# Nanobody Mutations Against a Rhodanese-Related Sulfurtransferase

A tryptophan on a β-strand is the landmark of this site on a rhodanese-related sulfurtransferase from Planctomycetia. Small residues lie beside it, with charged side chains around the rim. All structures and binding changes described here came from computer prediction, and none was measured in the lab.

Target sequence, possibly a single domain: MPDSLDRLQQWYQSHCNGQWEHSNGVSIETLDNPGWSLRIDLSGTEYSGRKLDRIDNGISSAKRTWTARWIENDQFCAAGGPSTLPSLIESFFEWADSQ

Starting nanobody: QVQLVESGGGLVQAGDSLRLSCAASGRSSRNYDLGWFRQALGKEREFVAVINESGPYRYYTDSVKGRFTISRDNAKNTVYLQMNSLKPEDTAVYYCARPFSFSSVGGPDAGFVHYWGQGTQVTVSS

The two are predicted to dock like this:
């Protein structure tokens, strides 16, 4: 099975059609918490209009493994501690597979 | 990298007005959602106000609604917080920030924030 980064790359590639990628995409940035943010545009995909209320794990702890995920503005959003980037990507597919 | 520089803090009397500015600079050719947070002595940093990238949507914490107004001037890459009818409980260090999202601003760790400014002190004496 491909790792989380390979899955995300394949997902992005499968949605590139000459139109979608000019207004949509994936962003990964750092947070001052510290941590990572992940944002995946769902507009124009099979997941457009889906809902996900925020789900937190470990937010109140000082550990490097906290995470949060939700959907807003037709984007899958996730944030997490410095050691969580693969987990954030996996959480998108965990959600997407359950749809 | 974006840098956020606050100005306009100071010592005022209860009932006075004060206007804070947050100048954003950096490599981006586009605006970001920007917001104000504050931290009173001995308390957690808390959300005050946020304005979206294009400027029509504004959101405020309940304790400042009707008294504070957030606005932006995208030509100057500057966001403002107009604070009217100031109260002693508004005393705090005010921070400008780029939040990850509107829904992240109320989180237990002062929201998920890409970067913070250095802060500017506002002191309201009774």
């Amino acid at each position: 099975m491909p790792d989380s980064l390979d899955r995300l790359q394949q997902w992005y590639q499968s949605h590139c059609n000459g139109q979608w990628e000019h207004s949509n995409g994936v962003s990964i940035e750092t947070l001052d918490n510290p941590g990572w943010s992940l944002r995946i545009d769902l507009s124009g995909t099979e997941y457009s209009g889906r809902k996900l209320d925020r789900i937190d794990n470990g937010i109140s702890s000082a550990k490097r493994t906290w995470t949060a995920r939700w959907i807003e503005n037709d984007q899958f959003c996730a944030a997490g501690g410095p050691s969580t980037l693969p987990s954030l990507i996996e959480s998108f597919f965990e959600w997407a597979d359950s749809q | 990298q974006v840098q956020l520089v606050e100005s306009g803090g100071g010592l005022v009397q209860a009932g006075d007005s004060l206007r804070l500015s947050c100048a954003a600079s950096g490599r981006s050719s586009r605006n970001y959602d920007l917001g104000w947070f504050r931290q009173a002595l001995g308390k957690e940093r808390e959300f005050v106000a946020v304005i979206n990238e294009s400027g029509p949507y504004r959101y405020y914490t309940d304790s400042v609604k009707g008294r504070f107004t957030i606005s932006r001037d995208n030509a100057k890459n500057t966001v403002y917080l107009q604070m009217n009818s100031l109260k002693p409980e508004d005393t705090a260090v005010y921070y400008c920030a780029r939040p990850f999202s509107f829904s992240s601003v109320g989180g237990p760790d002062a929201g998920f924030v890409h970067y913070w400014g250095q802060g500017t002190q506002v002191t309201v004496s009774s």

Numbering runs sequentially along each chain and follows no antibody scheme.

The starting nanobody bound in the model mainly through its CDR3 loop. Its Phe100 lay against the target's landmark Trp70, along with Ser37, Arg39, Cys77, Ala78 and Ala79. Its Phe112 covered the target's Arg54, Ile59, Trp66, Ala68, Trp70 and Ala79. Nearby, binder Arg98 formed a salt bridge with target Glu29, and binder Ser101 and Ser103 hydrogen-bonded to target Glu72.

Every mutation was in the nanobody. Each candidate was made from, and compared with, the parent sequence, meaning the best design up to that point.

## Candidate 1: Ser28Thr/Phe100Ala/His114Asn

The predicted change in binding for Ser28Thr/Phe100Ala/His114Asn was a decrease. The variant could not be placed reliably on the target. Ser28, in CDR1, had made no lasting contact, but alanine removed the ring at 100, and asparagine replaced a histidine that had rested against target Glu29 and Leu31 and hydrogen-bonded to the Thr30 backbone. Either CDR3 change could have been responsible.

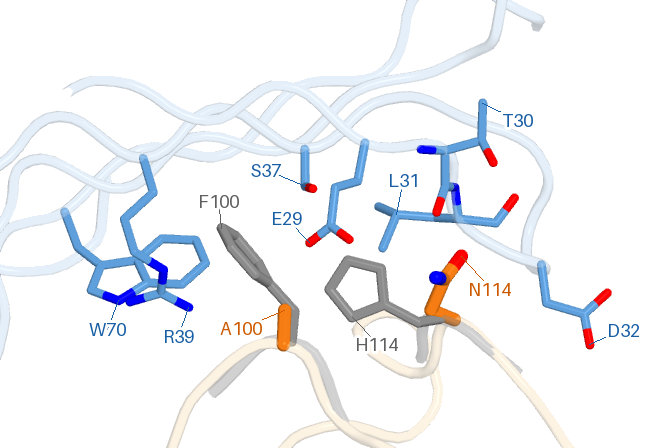
Phe100Ala and His114Asn, laid onto the parent's pose near target Glu29, Leu31, Ser37 and Trp70, with old side chains gray, new ones orange and target residues blue. The close-ups each come from a single predicted structure, whose polar contacts are dashed; the text counts only contacts that most of the models share.

## Candidate 2: Phe112Tyr

Phe112Tyr behaved in the model as a compromised binder. Its position on the target became uncertain. Tyrosine adds only a hydroxyl, but burying that group costs it its bonds to water, which may be a poor trade in the largely nonpolar patch around target Ile59, Trp66 and Ala68.

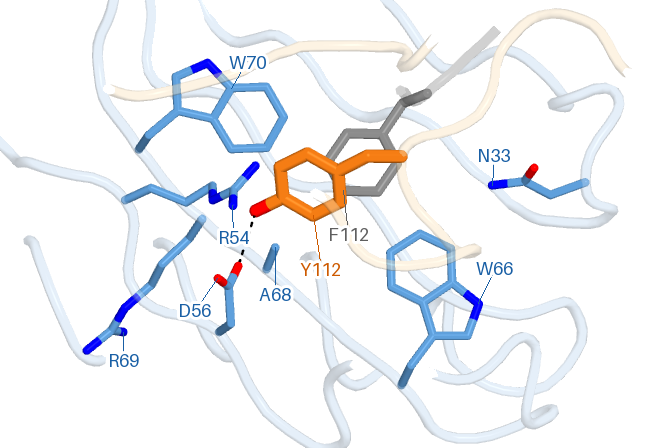
Phe112Tyr among target Arg54, Asp56, Trp66, Ala68 and Trp70.

## Candidate 3: Phe100Ser/Phe102Asn/Asp109Val

Swapping in Phe100Ser/Phe102Asn/Asp109Val was predicted to leave a weaker binder. No dependable complex emerged. Phe102 had only grazed target Glu72, and Asp109 target Ile59, so suspicion fell on trading the well-embedded Phe100 for a small polar residue, although the mutations were not separated.

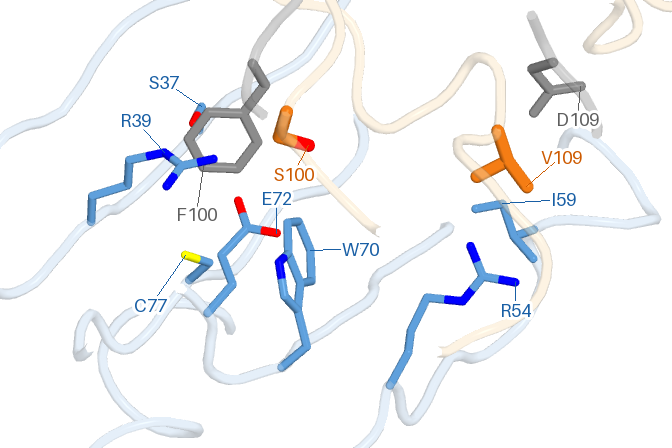
Phe100Ser and Asp109Val with target Arg39, Arg54, Ile59 and Trp70.

## Candidate 4: Gly111Arg

Modelling of Gly111Arg indicated improved binding. Glycine had merely brushed target Asn33, whereas arginine lay along Ile59 and Trp66 and hydrogen-bonded to the Ile59 backbone. Binder Val105 also gained contact with target Trp70. Arginine has a long hydrocarbon stem beneath its charge, which probably let it cover nonpolar surface beyond glycine's reach. This became the parent sequence.

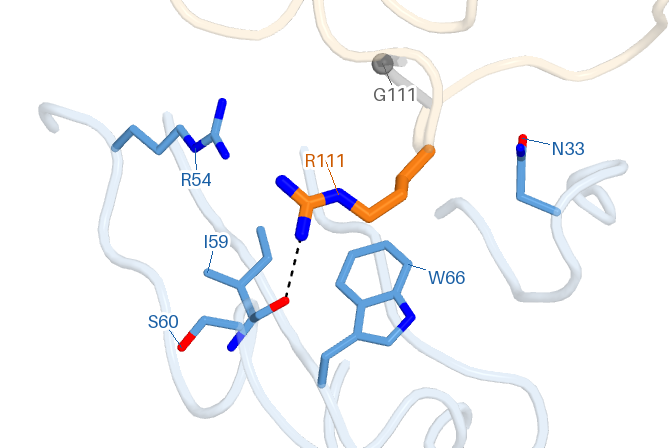
Gly111Arg near target Arg54, Ile59 and Trp66, with the old binder laid onto the new pose.

## Candidate 5: Gly106Pro/Ala110Leu/Phe112Pro

For Gly106Pro/Ala110Leu/Phe112Pro, computed binding fell steeply. The model found no trustworthy arrangement. The Phe112 ring was gone, and a bulkier residue replaced Ala110, whose backbone had bonded to target Asn33. Proline also restricts the backbone, so putting it at 112 and at the flexible Gly106 may have distorted CDR3.

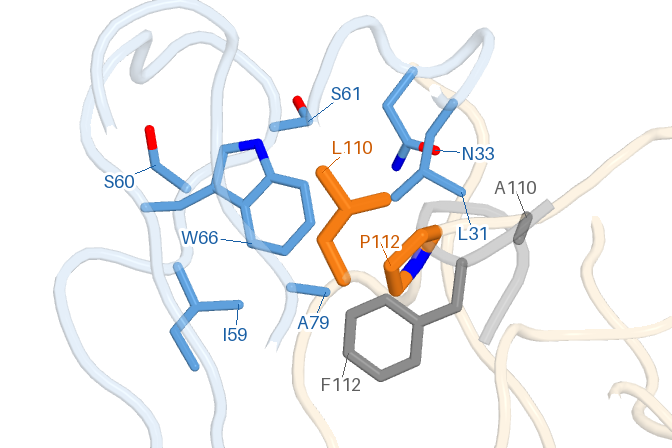
Phe112Pro and Ala110Leu near target Asn33, Ile59, Trp66 and Ala79.

## Candidate 6: Phe100Leu/Gly106Pro/Ala110Phe

Phe100Leu/Gly106Pro/Ala110Phe was modelled as a severely compromised binder. It too lacked a reliable placement. Leucine is hydrophobic but cannot reproduce the flat face that Phe100 offered target Trp70 and its neighbours. The stiffening at 106 and added bulk at 110 were equally possible causes.

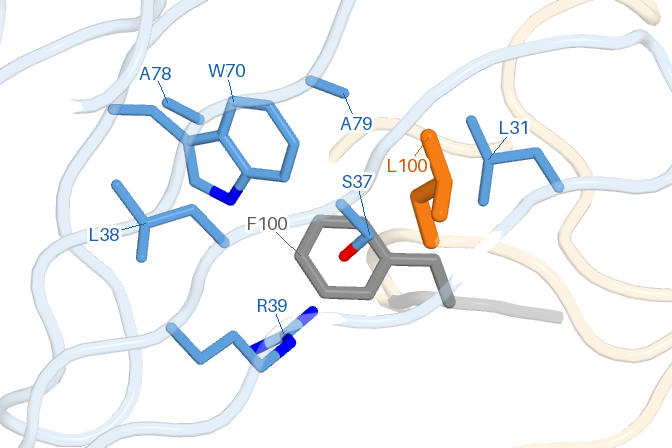
Phe100Leu beside target Ser37, Arg39, Trp70 and Ala79.

## Candidate 7: Phe100Ala

Introducing Phe100Ala alone was expected to make a much weaker binder. The complex was no longer well defined. A methyl group cannot span the target surface from Ser37 and Arg39 to Trp70 and Cys77, and with no other mutation present, the loss could be assigned to removing this ring.

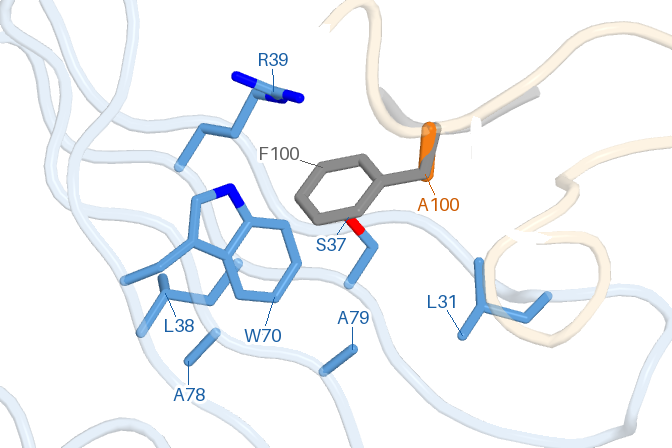
Phe100Ala with target Ser37, Arg39, Trp70 and Ala79.

## Candidate 8: Ser103Ile

The prediction for Ser103Ile was impaired binding. Isoleucine reached target Trp70 but gave up serine's hydrogen bond to Glu72, which the binder's Phe102 backbone now engaged. Binder Val105 also left Trp70, and Arg111 lost its bond to the target's Ile59 backbone. A purely nonpolar side chain seemed ill suited to a place beside a carboxylate.

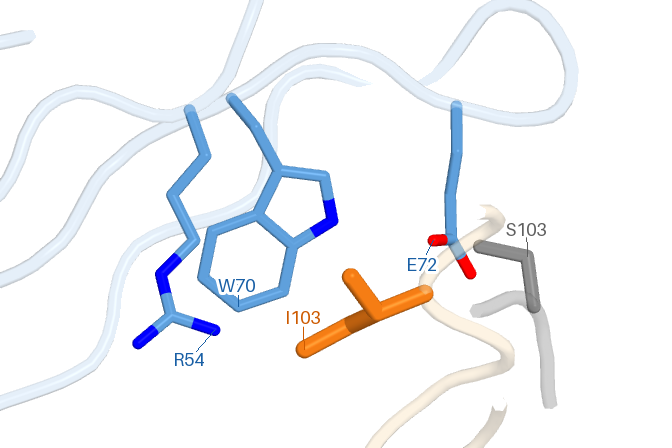
Ser103Ile near target Arg54, Trp70 and Glu72.

## Candidate 9: Ser101Gly

With Ser101Gly, predicted binding increased. Positions 101 and 103 both lost their hydrogen bonds to target Glu72, the Phe100 backbone lost its bond to target Arg39, and Val105 left Trp70. The only gain was a bond from the Phe102 backbone to Glu72. These contacts did not explain the improvement, though glycine's flexibility may have let the loop settle more comfortably. The mutation was carried forward.

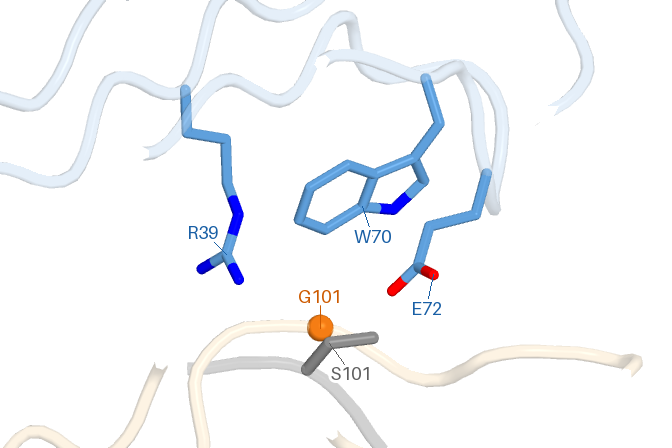
Ser101Gly beside target Arg39, Trp70 and Glu72.

## Candidate 10: Arg111Leu

Arg111Leu behaved in the model as a binder roughly equivalent to the parent sequence. Leucine lost the hydrogen bond to the target's Ile59 backbone, but it contacted Ile59 and Trp66 and removed a positive charge from beside target Arg54. This suggested that nonpolar reach mattered more here than charge. Arginine was retained.

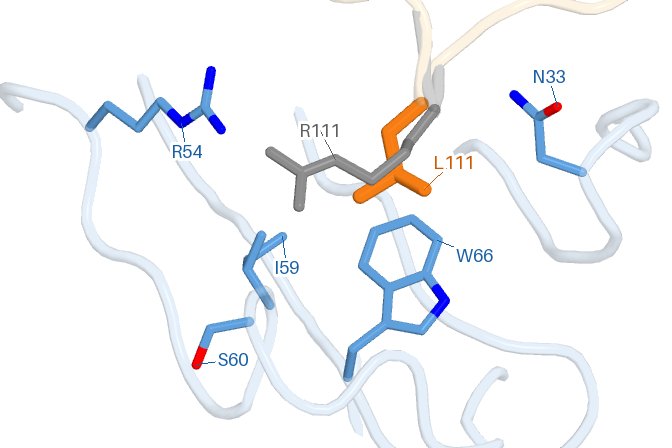
Arg111Leu with target Arg54, Ile59 and Trp66.

## Candidate 11: Phe100Ala

Swapping Phe100Ala into the current parent sequence was predicted to weaken binding greatly. Once again the nanobody had no credible placement. Glycine next door had evidently not reduced its dependence on the ring lying against target Trp70, Cys77 and Ala79.

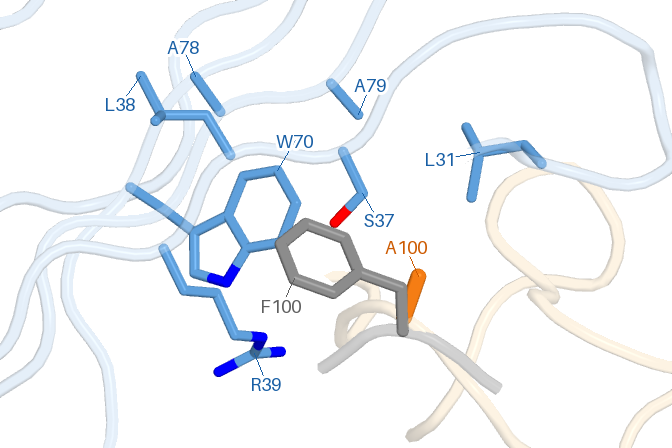
Phe100Ala near target Leu31, Ser37, Arg39 and Trp70.

## Candidate 12: Phe102Leu/Ser103Thr/Ala110Ser

The model gave Phe102Leu/Ser103Thr/Ala110Ser improved binding. Where Ser103 had only skimmed target Glu72, threonine nestled against it and hydrogen-bonded through both backbone and side chain. Leu102 kept the existing backbone bond to Glu72, and position 110 made no persistent contact before or after. Threonine, which pairs a hydroxyl with a methyl group, offered the most visible explanation, but it was not tested alone. All three mutations entered the parent sequence.

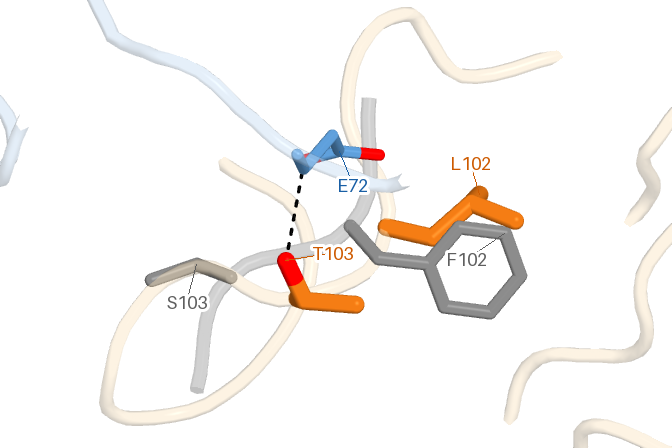
Ser103Thr and Phe102Leu beside target Glu72.

## Candidate 13: Phe100Leu/Phe112Tyr/Val113Thr

The computed effect of Phe100Leu/Phe112Tyr/Val113Thr was a large decrease in binding. No convincing complex formed. Both phenylalanines flanking target Trp70 were altered together, as was Val113, whose backbone had paired with that of target Asp32. Tyr112 had already been unfavorable alone, but the blame here could not be divided.

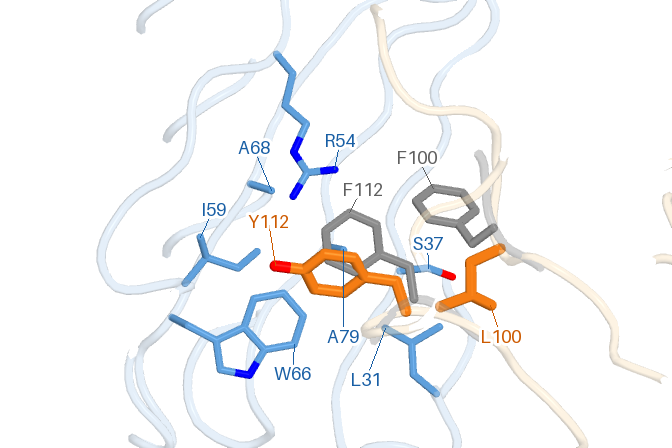
Phe100Leu and Phe112Tyr, laid onto the parent's pose near target Ser37, Ile59, Trp66 and Ala79.

## Candidate 14: Phe100Lys

Phe100Lys emerged from modelling as a badly compromised binder. Its location on the target was unresolved. Lysine is long but has no aromatic face, and in phenylalanine's place it would bring a positive charge close to target Arg39. Length alone apparently could not replace the ring.

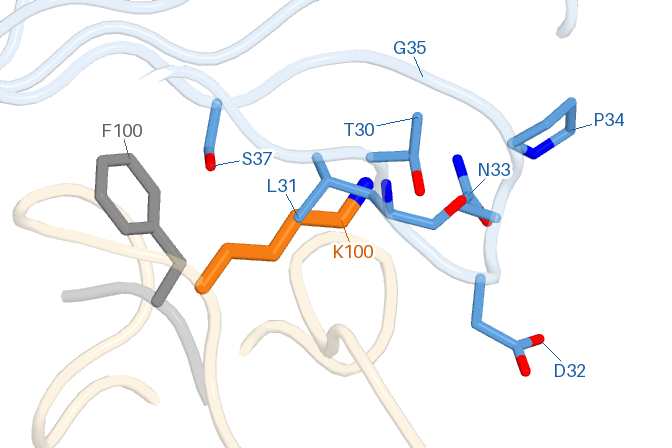
Phe100Lys, laid onto the parent's pose, with target Leu31, Asp32, Asn33 and Ser37.

## Candidate 15: Phe100Tyr/Gly101Lys/Arg111Val

Substituting Phe100Tyr/Gly101Lys/Arg111Val was expected to leave a far weaker binder. The model could not settle on a binding mode. The mutations added a hydroxyl to the ring at 100, removed glycine's freedom at 101 and shortened the side chain that had reached target Ile59. Whether tyrosine alone would be tolerated at 100 remained open.

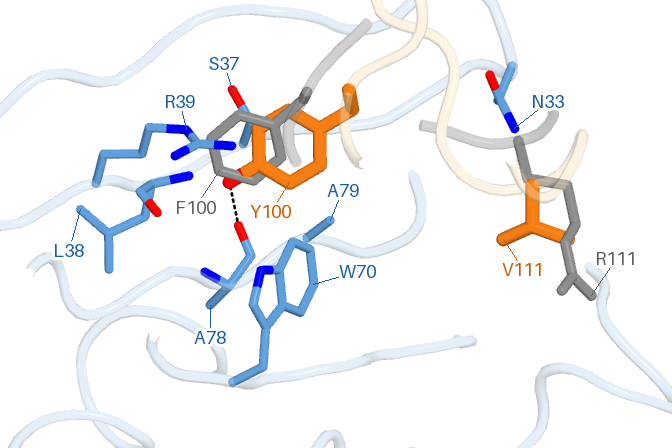
Phe100Tyr and Arg111Val with target Asn33, Ser37, Arg39 and Trp70.

## Candidate 16: Leu102His

Modelling of Leu102His pointed to sharply impaired binding. Yet histidine preserved the backbone bond to target Glu72 and added a hydrogen bond to Asn73, so the contacts did not account for the result. An extra hydrogen bond need not help, since polar groups must give up water to form it.

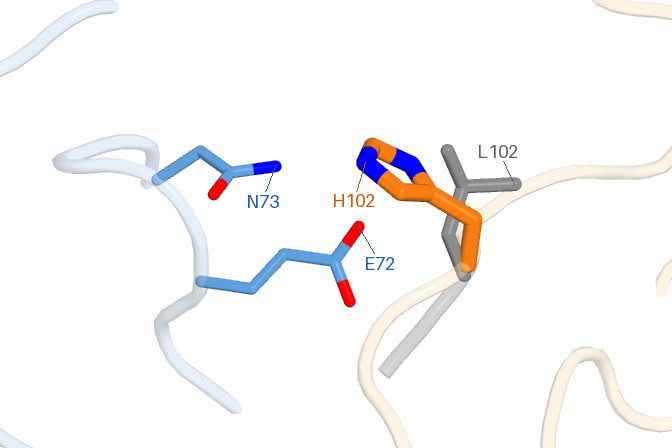
Leu102His next to target Glu72 and Asn73.

## Candidate 17: Arg98Asn/Leu102Val/Phe112Tyr

Predicted binding dropped heavily for Arg98Asn/Leu102Val/Phe112Tyr. Asn98 lost the salt bridge to target Glu29, while Val102 kept its backbone bond to Glu72. Tyr112 retained phenylalanine's contacts and hydrogen-bonded to target Asp56, showing that it could fit in this model.

Elsewhere, binder Asp109 lost a salt bridge to target Arg54, and Arg111 moved from Arg54 toward Trp66. Binder His114 exchanged its bond to the target's Thr30 backbone for bonds to Glu29 and Ser37. The lost salt bridges may have outweighed these gains, but no single mutation could be held responsible.

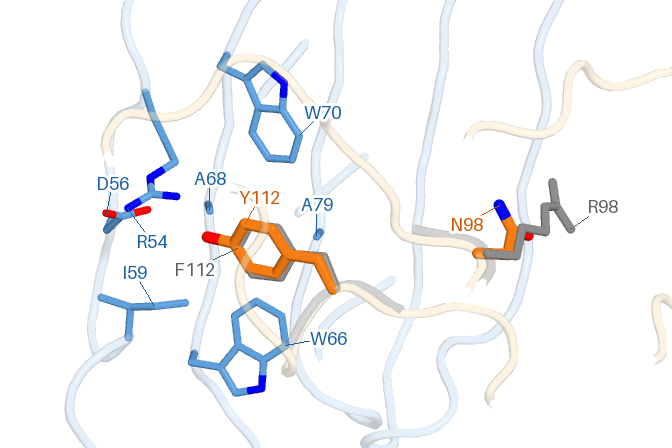
Phe112Tyr and Arg98Asn, with target Arg54, Asp56, Trp66 and Trp70.

## Candidate 18: Val113Ile

Val113Ile behaved as a poorer binder in the prediction. The backbone hydrogen bond to target Asp32 survived, and the added carbon found no new partner. The contacts offered no explanation for the decline.

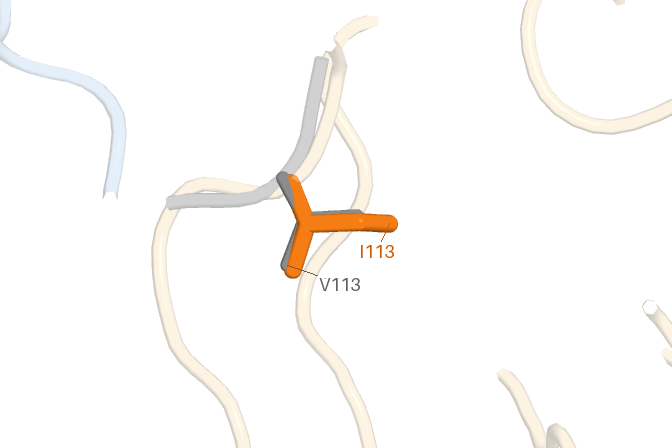
Val113Ile, with no target residue close enough to be drawn.

## Candidate 19: Arg111Ser

Swapping in Arg111Ser was predicted to give a much weaker binder. The nanobody could no longer be positioned with confidence. Serine is short and polar, and probably could not cover target Ile59 as arginine and leucine had. That may be only part of the reason, since the starting design had adopted a defined position with glycine here.

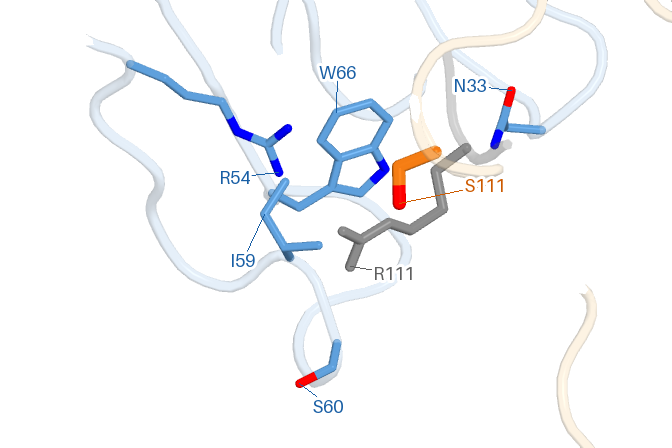
Arg111Ser near target Arg54, Ile59 and Trp66.

## What this target wants from a binder

The best design overall was candidate 12, carrying Ser101Gly/Phe102Leu/Ser103Thr/Ala110Ser/Gly111Arg. It was predicted to bind far better than the starting nanobody, with a confidently modelled interface.

Final sequence: QVQLVESGGGLVQAGDSLRLSCAASGRSSRNYDLGWFRQALGKEREFVAVINESGPYRYYTDSVKGRFTISRDNAKNTVYLQMNSLKPEDTAVYYCARPFGLTSVGGPDSRFVHYWGQGTQVTVSS

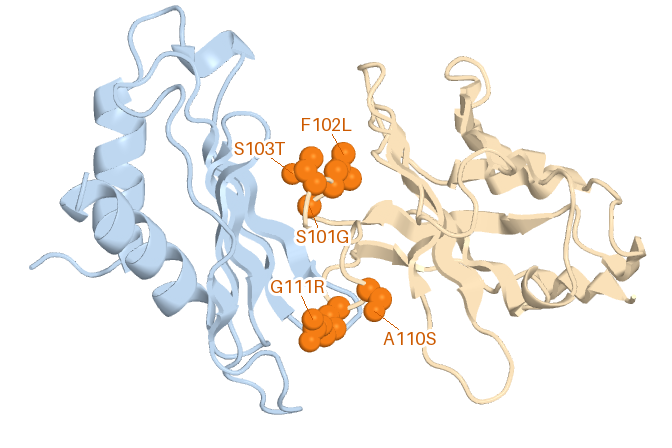
The whole final complex, with the target pale blue, the binder pale orange and side chains that differ from the start as orange spheres.

The predictions favored an interface carried by binder Phe100 and Phe112, both against target Trp70 and Ala79. Alanine or lysine at 100 was very costly, and even tyrosine at 112 was unfavorable. At 111 they favored a side chain with enough hydrocarbon to reach target Ile59, with arginine and leucine about equal.

Beside target Glu72, the preferred loop had a flexible Gly101, Leu102 bonding through its backbone, and Thr103 supplying a hydroxyl. The best model also kept salt bridges from binder Arg98 to target Glu29 and from binder Asp109 to target Arg54, along with His114 against target Glu29 and Leu31, though none was tested alone. Binder Val113 and framework Trp116 met target Asp32.

The predictions argued against replacing either Phe100 or Phe112, and against histidine at 102, isoleucine at 103 or 113, and serine at 111. Prolines introduced into CDR3 also fared badly, though only in combination with other mutations.